# Swapping side chains in a minibinder against nascent polypeptide-associated complex protein

The surface covered by the starting binder was mostly greasy: an extended N-terminal segment, a methionine-rich helix and a bit of neighbouring strand. It belongs to a nascent polypeptide-associated complex protein from the DPANN group, and the 93-residue minibinder met it with its sixth strand and its helix. Nothing was tested at the bench, so all structures and binding effects here are computed predictions.

Target sequence: MFNVNPKQMQKMMQQMGMSTIELDATEVRIICPDKTIIIENPSVQKIKMHGQTSFQITGTETEVDNSQLEEAAEEKEDFSDEDIKIIMEQTGKSREKIEKVLKETGDIAETIIMLNK

Starting binder: GKITFTTETININGEDRVLIRLHAELDGKEMNTKLLDKAENVDFTLELINDVIYFKYGDYDVSLDLSKYADDPEKWFKYVRLFRLLILAMLQN

Predicted complex (target, then binder):
């Protein structure tokens, strides 16, 4: 009988052709037809054995209906055509340029300031 | 803590398969995982006695002392999971 500790276990697994790598992941998403499972700040271990790769994931899961994700995306609608016209009048920049900066700032006044620099 | 395993024969698409699951429990928390899924039975022993987990399969005869982690469930389950990976590698050799 051979008593093992964590370091010896990892060495023995490597000698038998199993390798493990800790991944410093911030998020895991599992996308299913009707739902998405989200794991924030997970512990992710990548495991390779006999030419196959698997992952061990530990953490708190949150399950989100895919329709709720669609609602959140709709709530992120950008500013109106009239808002963009105002920015064009104030800055003299193209619509394309204005839309790019507006997406980053999220604010009409800040966008005008940035574009007039 | 407790560690047990179960062996079940299930039929999938006309083929009998042996499914082996591991159950681990400490302080009201539990872990259930598939250890092995094979077309034939595998002769091994897996026991937890006095906070030491023992595994024997053919010429493999290993143990892990879990007693010093009894008050640290995070490490207790971490090292049970690590030991599971080790015995999985041994079962596939």
């Amino acid at each position: 009988m051979f008593n093992v500790n964590p370091k010896q276990m990892q060495k023995m697994m490597q000698q038998m052709g199993m390798s493990t790598i800790e991944l410093d992941a911030t998020e895991v998403r599992i996308i299913c037809p009707d739902k998405t499972i989200i794991i924030e700040n997970p512990s992710v271990q990548k495991i390779k054995m006999h030419g196959q790769t698997s992952f061990q994931i530990t953490g708190t899961e949150t399950e989100v209906d895919n329709s709720q994700l669609e609602e959140a995306a709709e709530e992120k609608e950008d500013f109106s055509d009239e808002d963009i016209k105002i920015i064009m009048e104030q800055t003299g920049k193209s619509r394309e340029k204005i839309e790019k900066v507006l997406k980053e700032t999220g604010d009409i006044a800040e966008t005008i300031i940035m574009l007039n620099k | 803590g407790k560690i047990t395993f179960t062996t079940e024969t299930i039929n999938i698409n006309g083929e009998d398969r042996v499914l082996i699951r591991l159950h681990a429990e400490l302080d009201g928390k539990e872990m259930n995982t598939k250890l092995l899924d094979k077309a034939e039975n595998v002769d091994f022993t897996l026991e937890l006695i006095n906070d030491v987990i023992y595994f024997k399969y053919g010429d493999y005869d290993v143990s892990l002392d879990l007693s010093k982690y009894a008050d640290d469930p995070e490490k207790w389950f971490k090292y049970v999971r690590l030991f599971r990976l080790l015995i999985l590698a041994m079962l596939q050799n």

## Step 1: Leu82→Gln, Leu85→Phe, Leu88→Met and Ala89→Ile

This variant was predicted to bind more weakly than the starting design. In the binder's helix, Leu82 had rested on the target's Pro6, Met9, Gln10 and Met13, Leu85 on Ile47, and Ala89 on Met16 and Met18, while Leu88 had no steady partner. The variant could not be placed reliably. Added polarity or crowding may have hurt, but no one swap could be blamed.

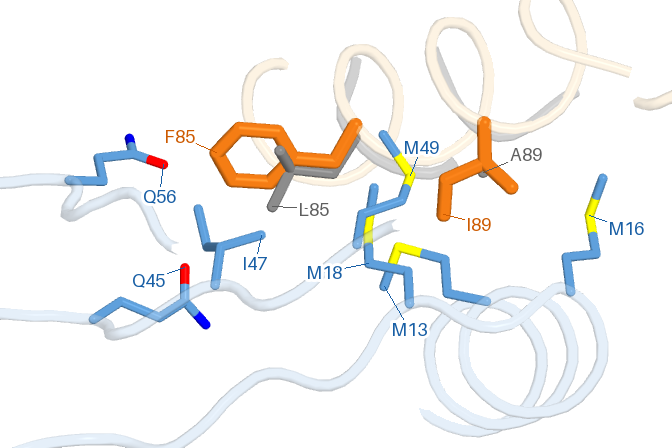
Leu85→Phe and Ala89→Ile, overlaid on the earlier pose near target Met16, Met18 and Ile47, with old side chains gray, new ones orange and target residues blue. Only one of the repeated predictions is pictured each time, with dashes for its possible hydrogen bonds; the text goes by what most predictions agree on, which may be fewer bonds.

## Step 2: Tyr57→Lys

Predicted binding after Tyr57→Lys was on par with the best design so far, still the original. Neither side chain, on the binder's fifth strand, held a steady target contact. Contacts shifted elsewhere, including a new salt bridge from binder Glu8 to target Lys35, without net benefit.

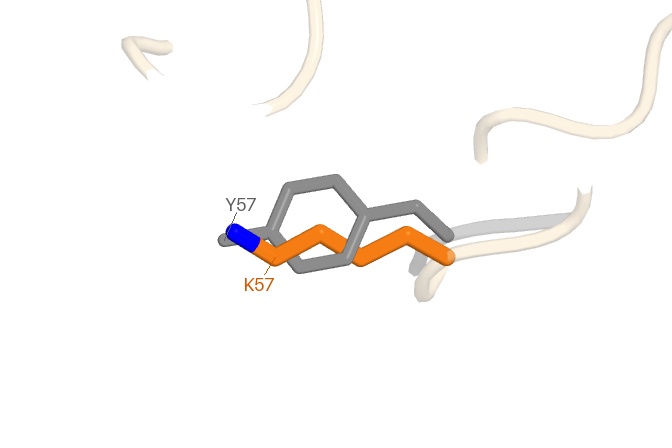
Tyr57→Lys, with the old binder overlaid on the new pose and no target residue close enough to draw.

## Step 3: Ser63→Ala

The Ser63→Ala variant was no different from the starting design in computed binding. Alanine lost the hydrogen bond to target Asn3, but still touched Met1 and kept the backbone bonds to Phe2 and Val4. That suggests this sixth-strand position contributed mainly through its backbone.

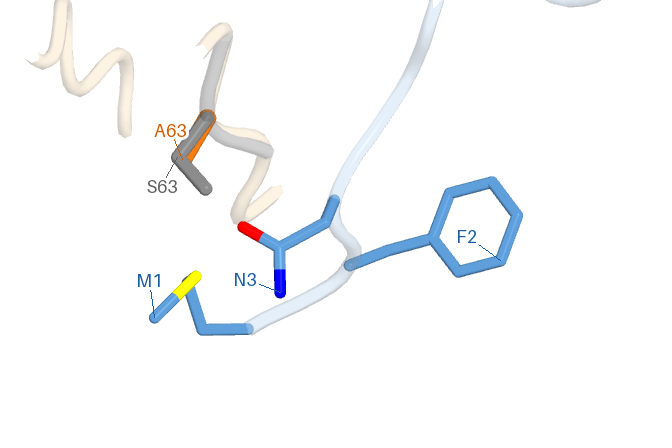
Ser63→Ala beside target Met1, Phe2 and Asn3, with the old binder overlaid on the new pose.

## Step 4: Leu64→Glu

The predicted outlook for Leu64→Glu was strongly negative. Leucine, also on the sixth strand, had nestled against target Val4 and Met9, and with glutamate no dependable pose emerged. Stripping water from a charge among nonpolar neighbours is costly, which probably explains it.

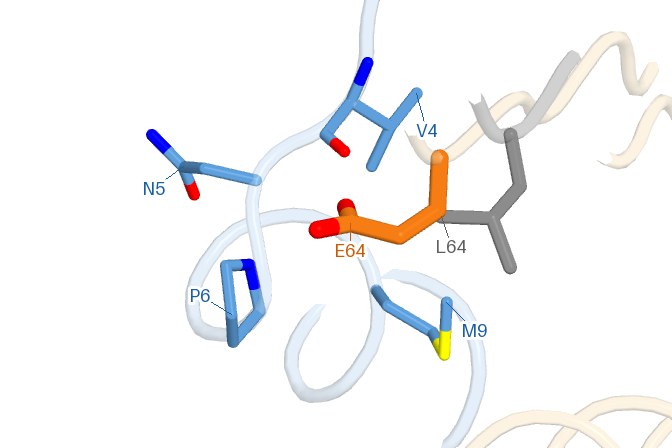
Leu64→Glu near target Val4, Asn5, Pro6 and Met9.

## Step 5: Ser63→Val, Leu64→Ile, Leu85→Asn and Leu86→Ile

Against the starting design, this set was modelled to bind far more weakly. It altered the strand lying along the target's N-terminus, along with helix residues covering target Ile47 (Leu85) and Met9, Met12 and Met13 (Leu86). The binding geometry became uncertain. Polar asparagine and the stiffer, β-branched side chains were all plausible culprits.

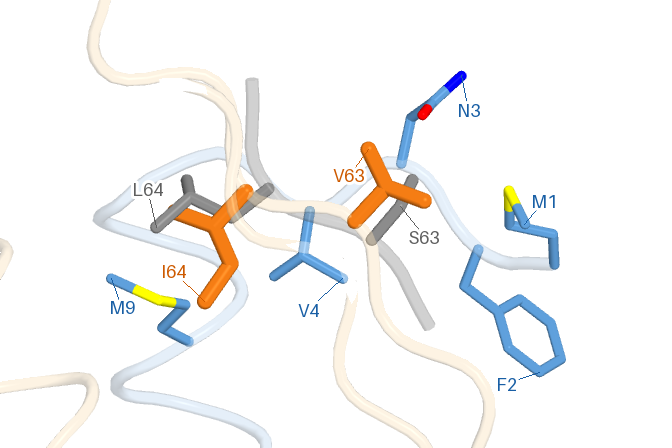
Ser63→Val and Leu64→Ile beside target Met1 through Val4, and Met9.

## Step 6: Leu64→Pro

Expected binding after Leu64→Pro was worse than that of the best design so far, and no trustworthy complex resulted. Proline is nonpolar, but has less reach toward target Val4 and Met9. It also lacks a backbone NH and may have distorted the strand beside binder Ser63.

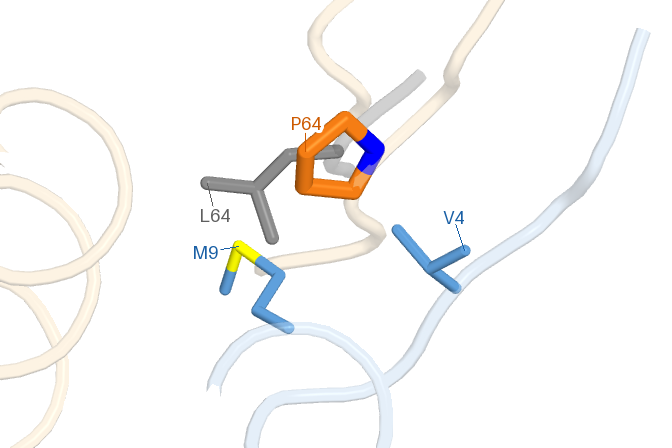
Leu64→Pro with target Val4 and Met9.

## Step 7: Ala89→His

The Ala89→His variant was predicted to be a much weaker binder than the original. Alanine's methyl group had tucked against target Met16 and Met18, whereas the histidine version found no convincing placement. A bulky, polar ring was probably a poor fit for this snug spot on the binder's helix.

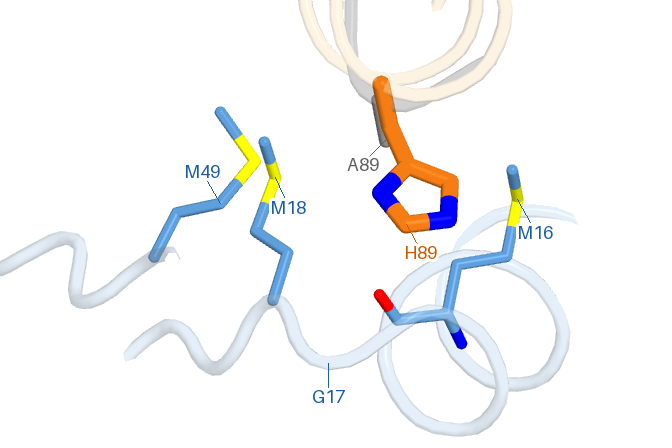
Ala89→His, overlaid on the earlier pose near target Met16, Met18 and Met49.

## Step 8: Phe83→His

For Phe83→His, the computed outlook was sharply negative. The phenyl ring had reached from the binder's helix to target Val4 and Met9, and without it the pose was unresolved. Histidine is also a flat ring, so the patch seemingly needed hydrophobicity beyond shape alone.

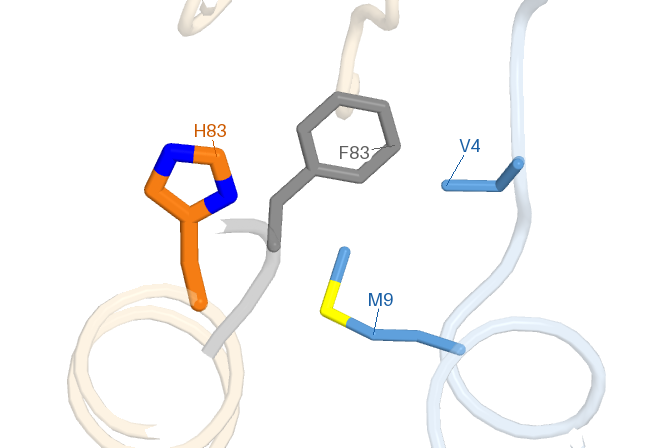
Phe83→His facing target Val4 and Met9.

## Step 9: Leu85→Ala

Compared with the starting design, Leu85→Ala was expected to bind more weakly. Leucine had leaned on Ile47 in a target strand, and the trimmed variant could not be positioned with confidence. Alanine suits a helix well, so lost nonpolar coverage was the likelier cause.

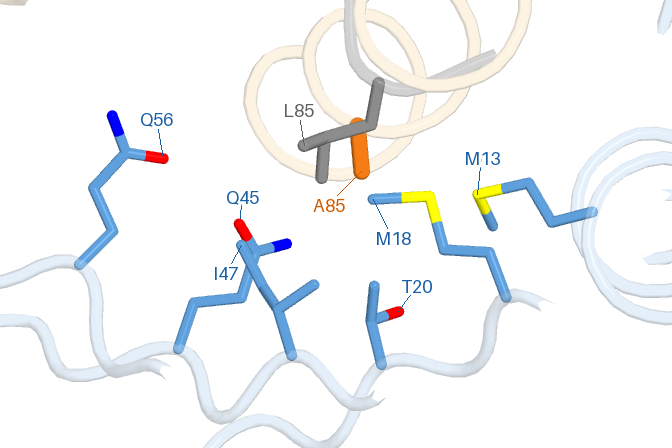
Leu85→Ala among target residues including Met18, Gln45, Ile47 and Gln56.

## Step 10: Val62→Ala, Leu64→Arg, Leu82→Ile and Leu86→Asp

Modelled binding after these swaps was far worse than that of the original, with no reliable pose. The old residues had collectively covered target Val4 and the helix face from Pro6 to Met13. Putting charges there was the obvious suspect, though the effects could not be separated.

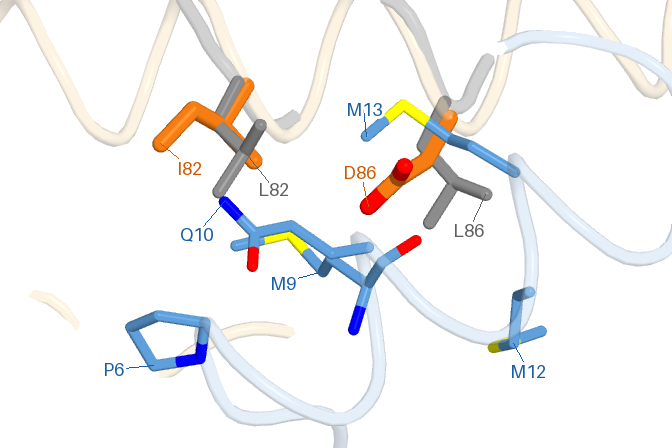
Leu82→Ile and Leu86→Asp, overlaid on the earlier pose near target Pro6, Met9, Met12 and Met13.

## Step 11: Tyr79→Trp

The Tyr79→Trp variant came out as a weaker predicted binder than the best design so far. Tyrosine, in the binder's helix, had sat against target Pro6, a common ring-on-ring arrangement. Tryptophan left the placement in doubt. Its larger ring may not have fitted, but the contacts did not settle this.

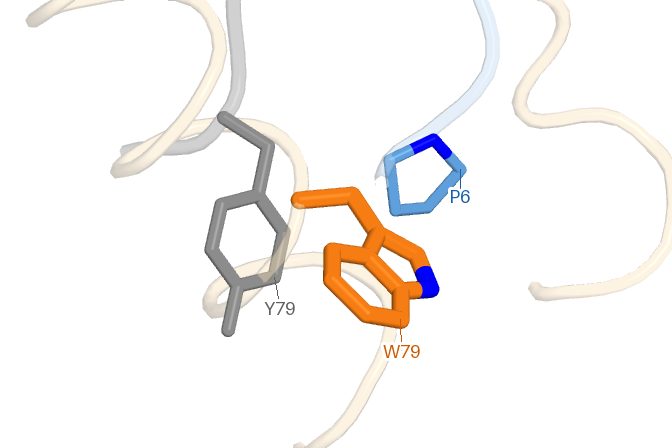
Tyr79→Trp next to target Pro6.

## Step 12: Leu86→Gln

The modelled outlook for Leu86→Gln was heavily unfavorable. Leucine had been cradled by target Met9, Met12 and Met13, and glutamine gave no credible complex. Methionines offer an amide little hydrogen bonding, so polarity was the likely problem. The starting design remained the best so far.

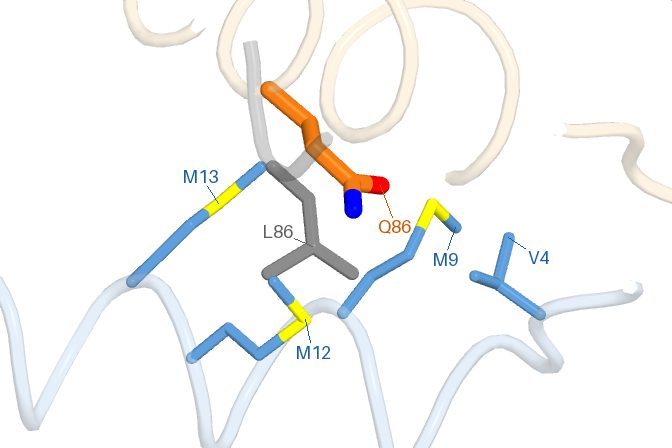
Leu86→Gln with target Val4, Met9, Met12 and Met13.

## Step 13: Lys34→Tyr

Against the starting design, Lys34→Tyr was predicted to bind more tightly, and it was carried forward. Lysine, on the binder's third strand, had no lasting target contact. Tyrosine lay against target Ile39, Ile57, Gly59 and Glu61, paired backbone to backbone with Ile57, and hydrogen-bonded to the backbones of Gly59 and Glu61.

A ring with a polar tip suits such a mixed surface, and it probably anchored this strand to the target's sheet. Binder Glu8 and Arg21 also gained salt bridges to target Lys35 and Glu61, but both had appeared in step 3 without benefit.

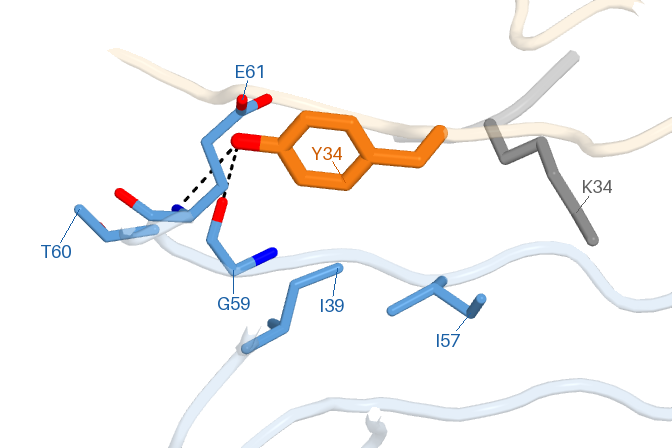
Lys34→Tyr near target Ile39, Ile57, Gly59 and Glu61, with the old binder overlaid on the new pose.

## Step 14: Leu86→Phe

Computed binding after Leu86→Phe was better than that of the Tyr34 design, so this swap was kept too. Phenylalanine retained target Met9, Met12 and Met13 and also reached Val4. Nearby contacts reshuffled, with binder Phe83 letting go of Val4 and binder Asn93 meeting target Met16. Flexible methionines mould well around aromatic rings, so the larger side chain probably filled the site better while staying nonpolar, unlike glutamine.

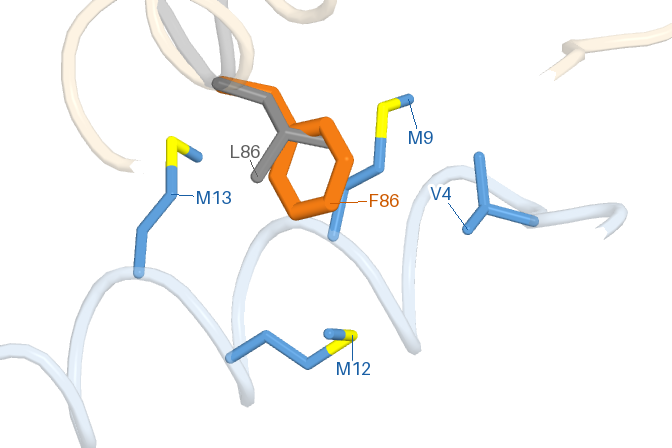
Leu86→Phe among target Val4, Met9, Met12 and Met13.

## Step 15: Asp37→Thr, Lys38→Pro, Leu82→Met and Arg84→Leu

This variant was a stronger predicted binder than the best design so far, and all four swaps were retained. On the third strand, Asp37 had only grazed target Ser54, whereas threonine hydrogen-bonded to it. Pro38 met target Gln52, where lysine had no steady partner.

In the binder's helix, Met82 kept target Pro6 and Met9 but gave up Gln10 and Met13, and Leu84 merely brushed Gln56, as arginine had. A closer fit along the third strand may have helped, but no swap was tried alone.

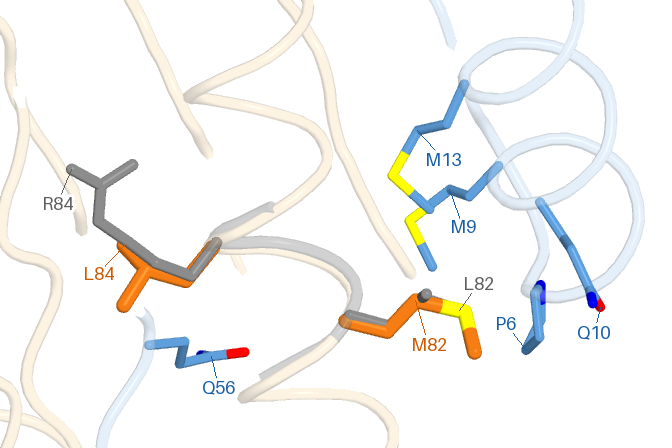
Leu82→Met and Arg84→Leu with target Pro6, Met9, Gln10, Met13 and Gln56.

## Step 16: Leu64→Phe

The predicted outlook for Leu64→Phe was neutral, so the step 15 design stayed. Leucine by then touched target Val4, Asn5 and Met9, and phenylalanine added Pro6. Considering glutamate and proline too, this position seemed to need a sizeable nonpolar, strand-compatible residue, with no reward for extra bulk.

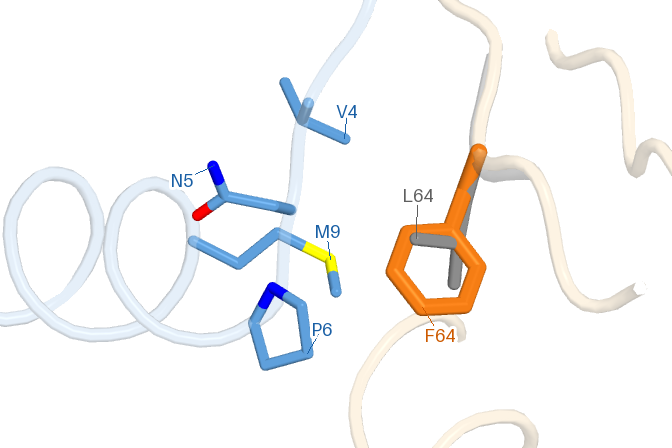
Leu64→Phe against target Val4, Asn5, Pro6 and Met9.

## Step 17: Leu36→Lys, Leu64→His, Phe83→Met and Leu88→Phe

Next to the best design so far, this variant was expected to bind far more weakly. Binder Leu36 had paired with the backbone of target Phe55, while lysine made a backbone hydrogen bond with Ser54 instead. His64 traded nonpolar contact with target Val4 for a bond to its backbone. Met83 only skimmed target Met9, where phenylalanine had covered both Val4 and Met9.

Phe88 kept leucine's contacts with target Met18 and Ile47 and added Ser54. Disturbed strand pairing and poorer cover of Val4 could both have contributed, though neither was isolated.

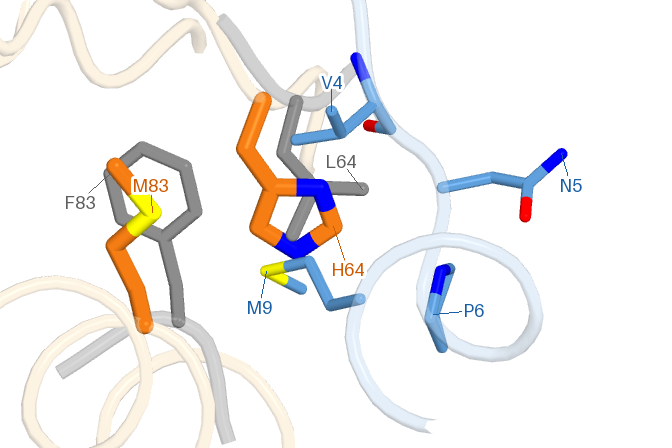
Leu64→His and Phe83→Met near target Val4, Asn5, Pro6 and Met9.

## Step 18: Lys68→Glu

Modelled binding after Lys68→Glu matched that of the best design so far, and the swap was not kept. Neither residue in this binder loop engaged the target steadily, which probably explains why reversing the charge mattered so little.

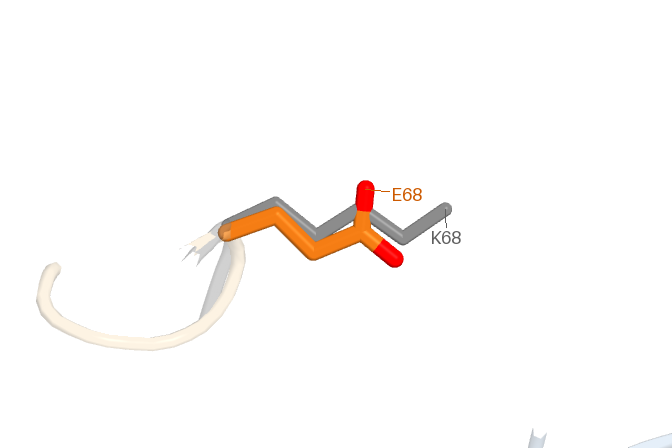
Lys68→Glu, with no target residue near enough to show.

## Step 19: Gln92→Asn

The Gln92→Asn variant was predicted to bind about the same as the best design so far. Glutamine, at the end of the binder's helix, had made only glancing contact with target Met49, His50, Gln52 and Ser54. Asparagine settled against Met49 and formed a backbone hydrogen bond with His50. These rim contacts apparently added little, and glutamine stayed.

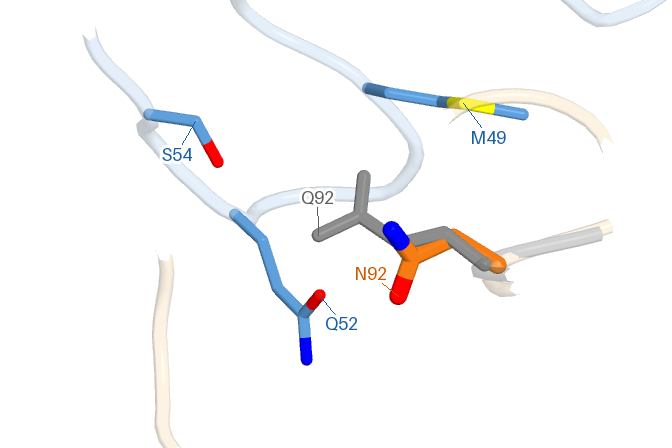
Gln92→Asn near target Met49, Gln52 and Ser54.

## The final design and what the target wants

The overall best was the step 15 design, carrying Lys34→Tyr, Asp37→Thr, Lys38→Pro, Leu82→Met, Arg84→Leu and Leu86→Phe. It was predicted to bind far better than the start, with a confidently modelled interface.

Final binder: GKITFTTETININGEDRVLIRLHAELDGKEMNTYLLTPAENVDFTLELINDVIYFKYGDYDVSLDLSKYADDPEKWFKYVRMFLLFILAMLQN

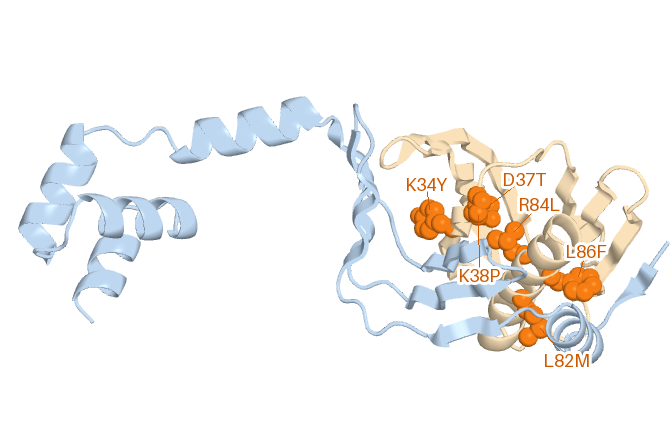
The whole final complex, with the target pale blue, the binder pale orange and side chains that differ from the start as orange spheres.

The predictions favored nonpolar cover over the target's Val4 and methionine-rich helix: phenylalanine at binder positions 83 and 86, leucine or phenylalanine at 64, and little alanine at 89. They also favored keeping Leu85 against target Ile47 and Tyr79 against target Pro6.

Backbone pairing held the target in two places, through binder residues 61 and 63 along its N-terminus and residues 32, 34 and 36 along Phe55 to Gly59. Tyr34, with its ring and polar tip, was the favored anchor there, while Thr37, Pro38, Met82 and Leu84 had support only as a group.

The swaps tried at binder positions 57, 63, 68 and 92 changed little on their own. What the predictions argued against was charge or polarity on the greasy face, proline at 64, trimming Leu85, and larger rings at 79 or 89.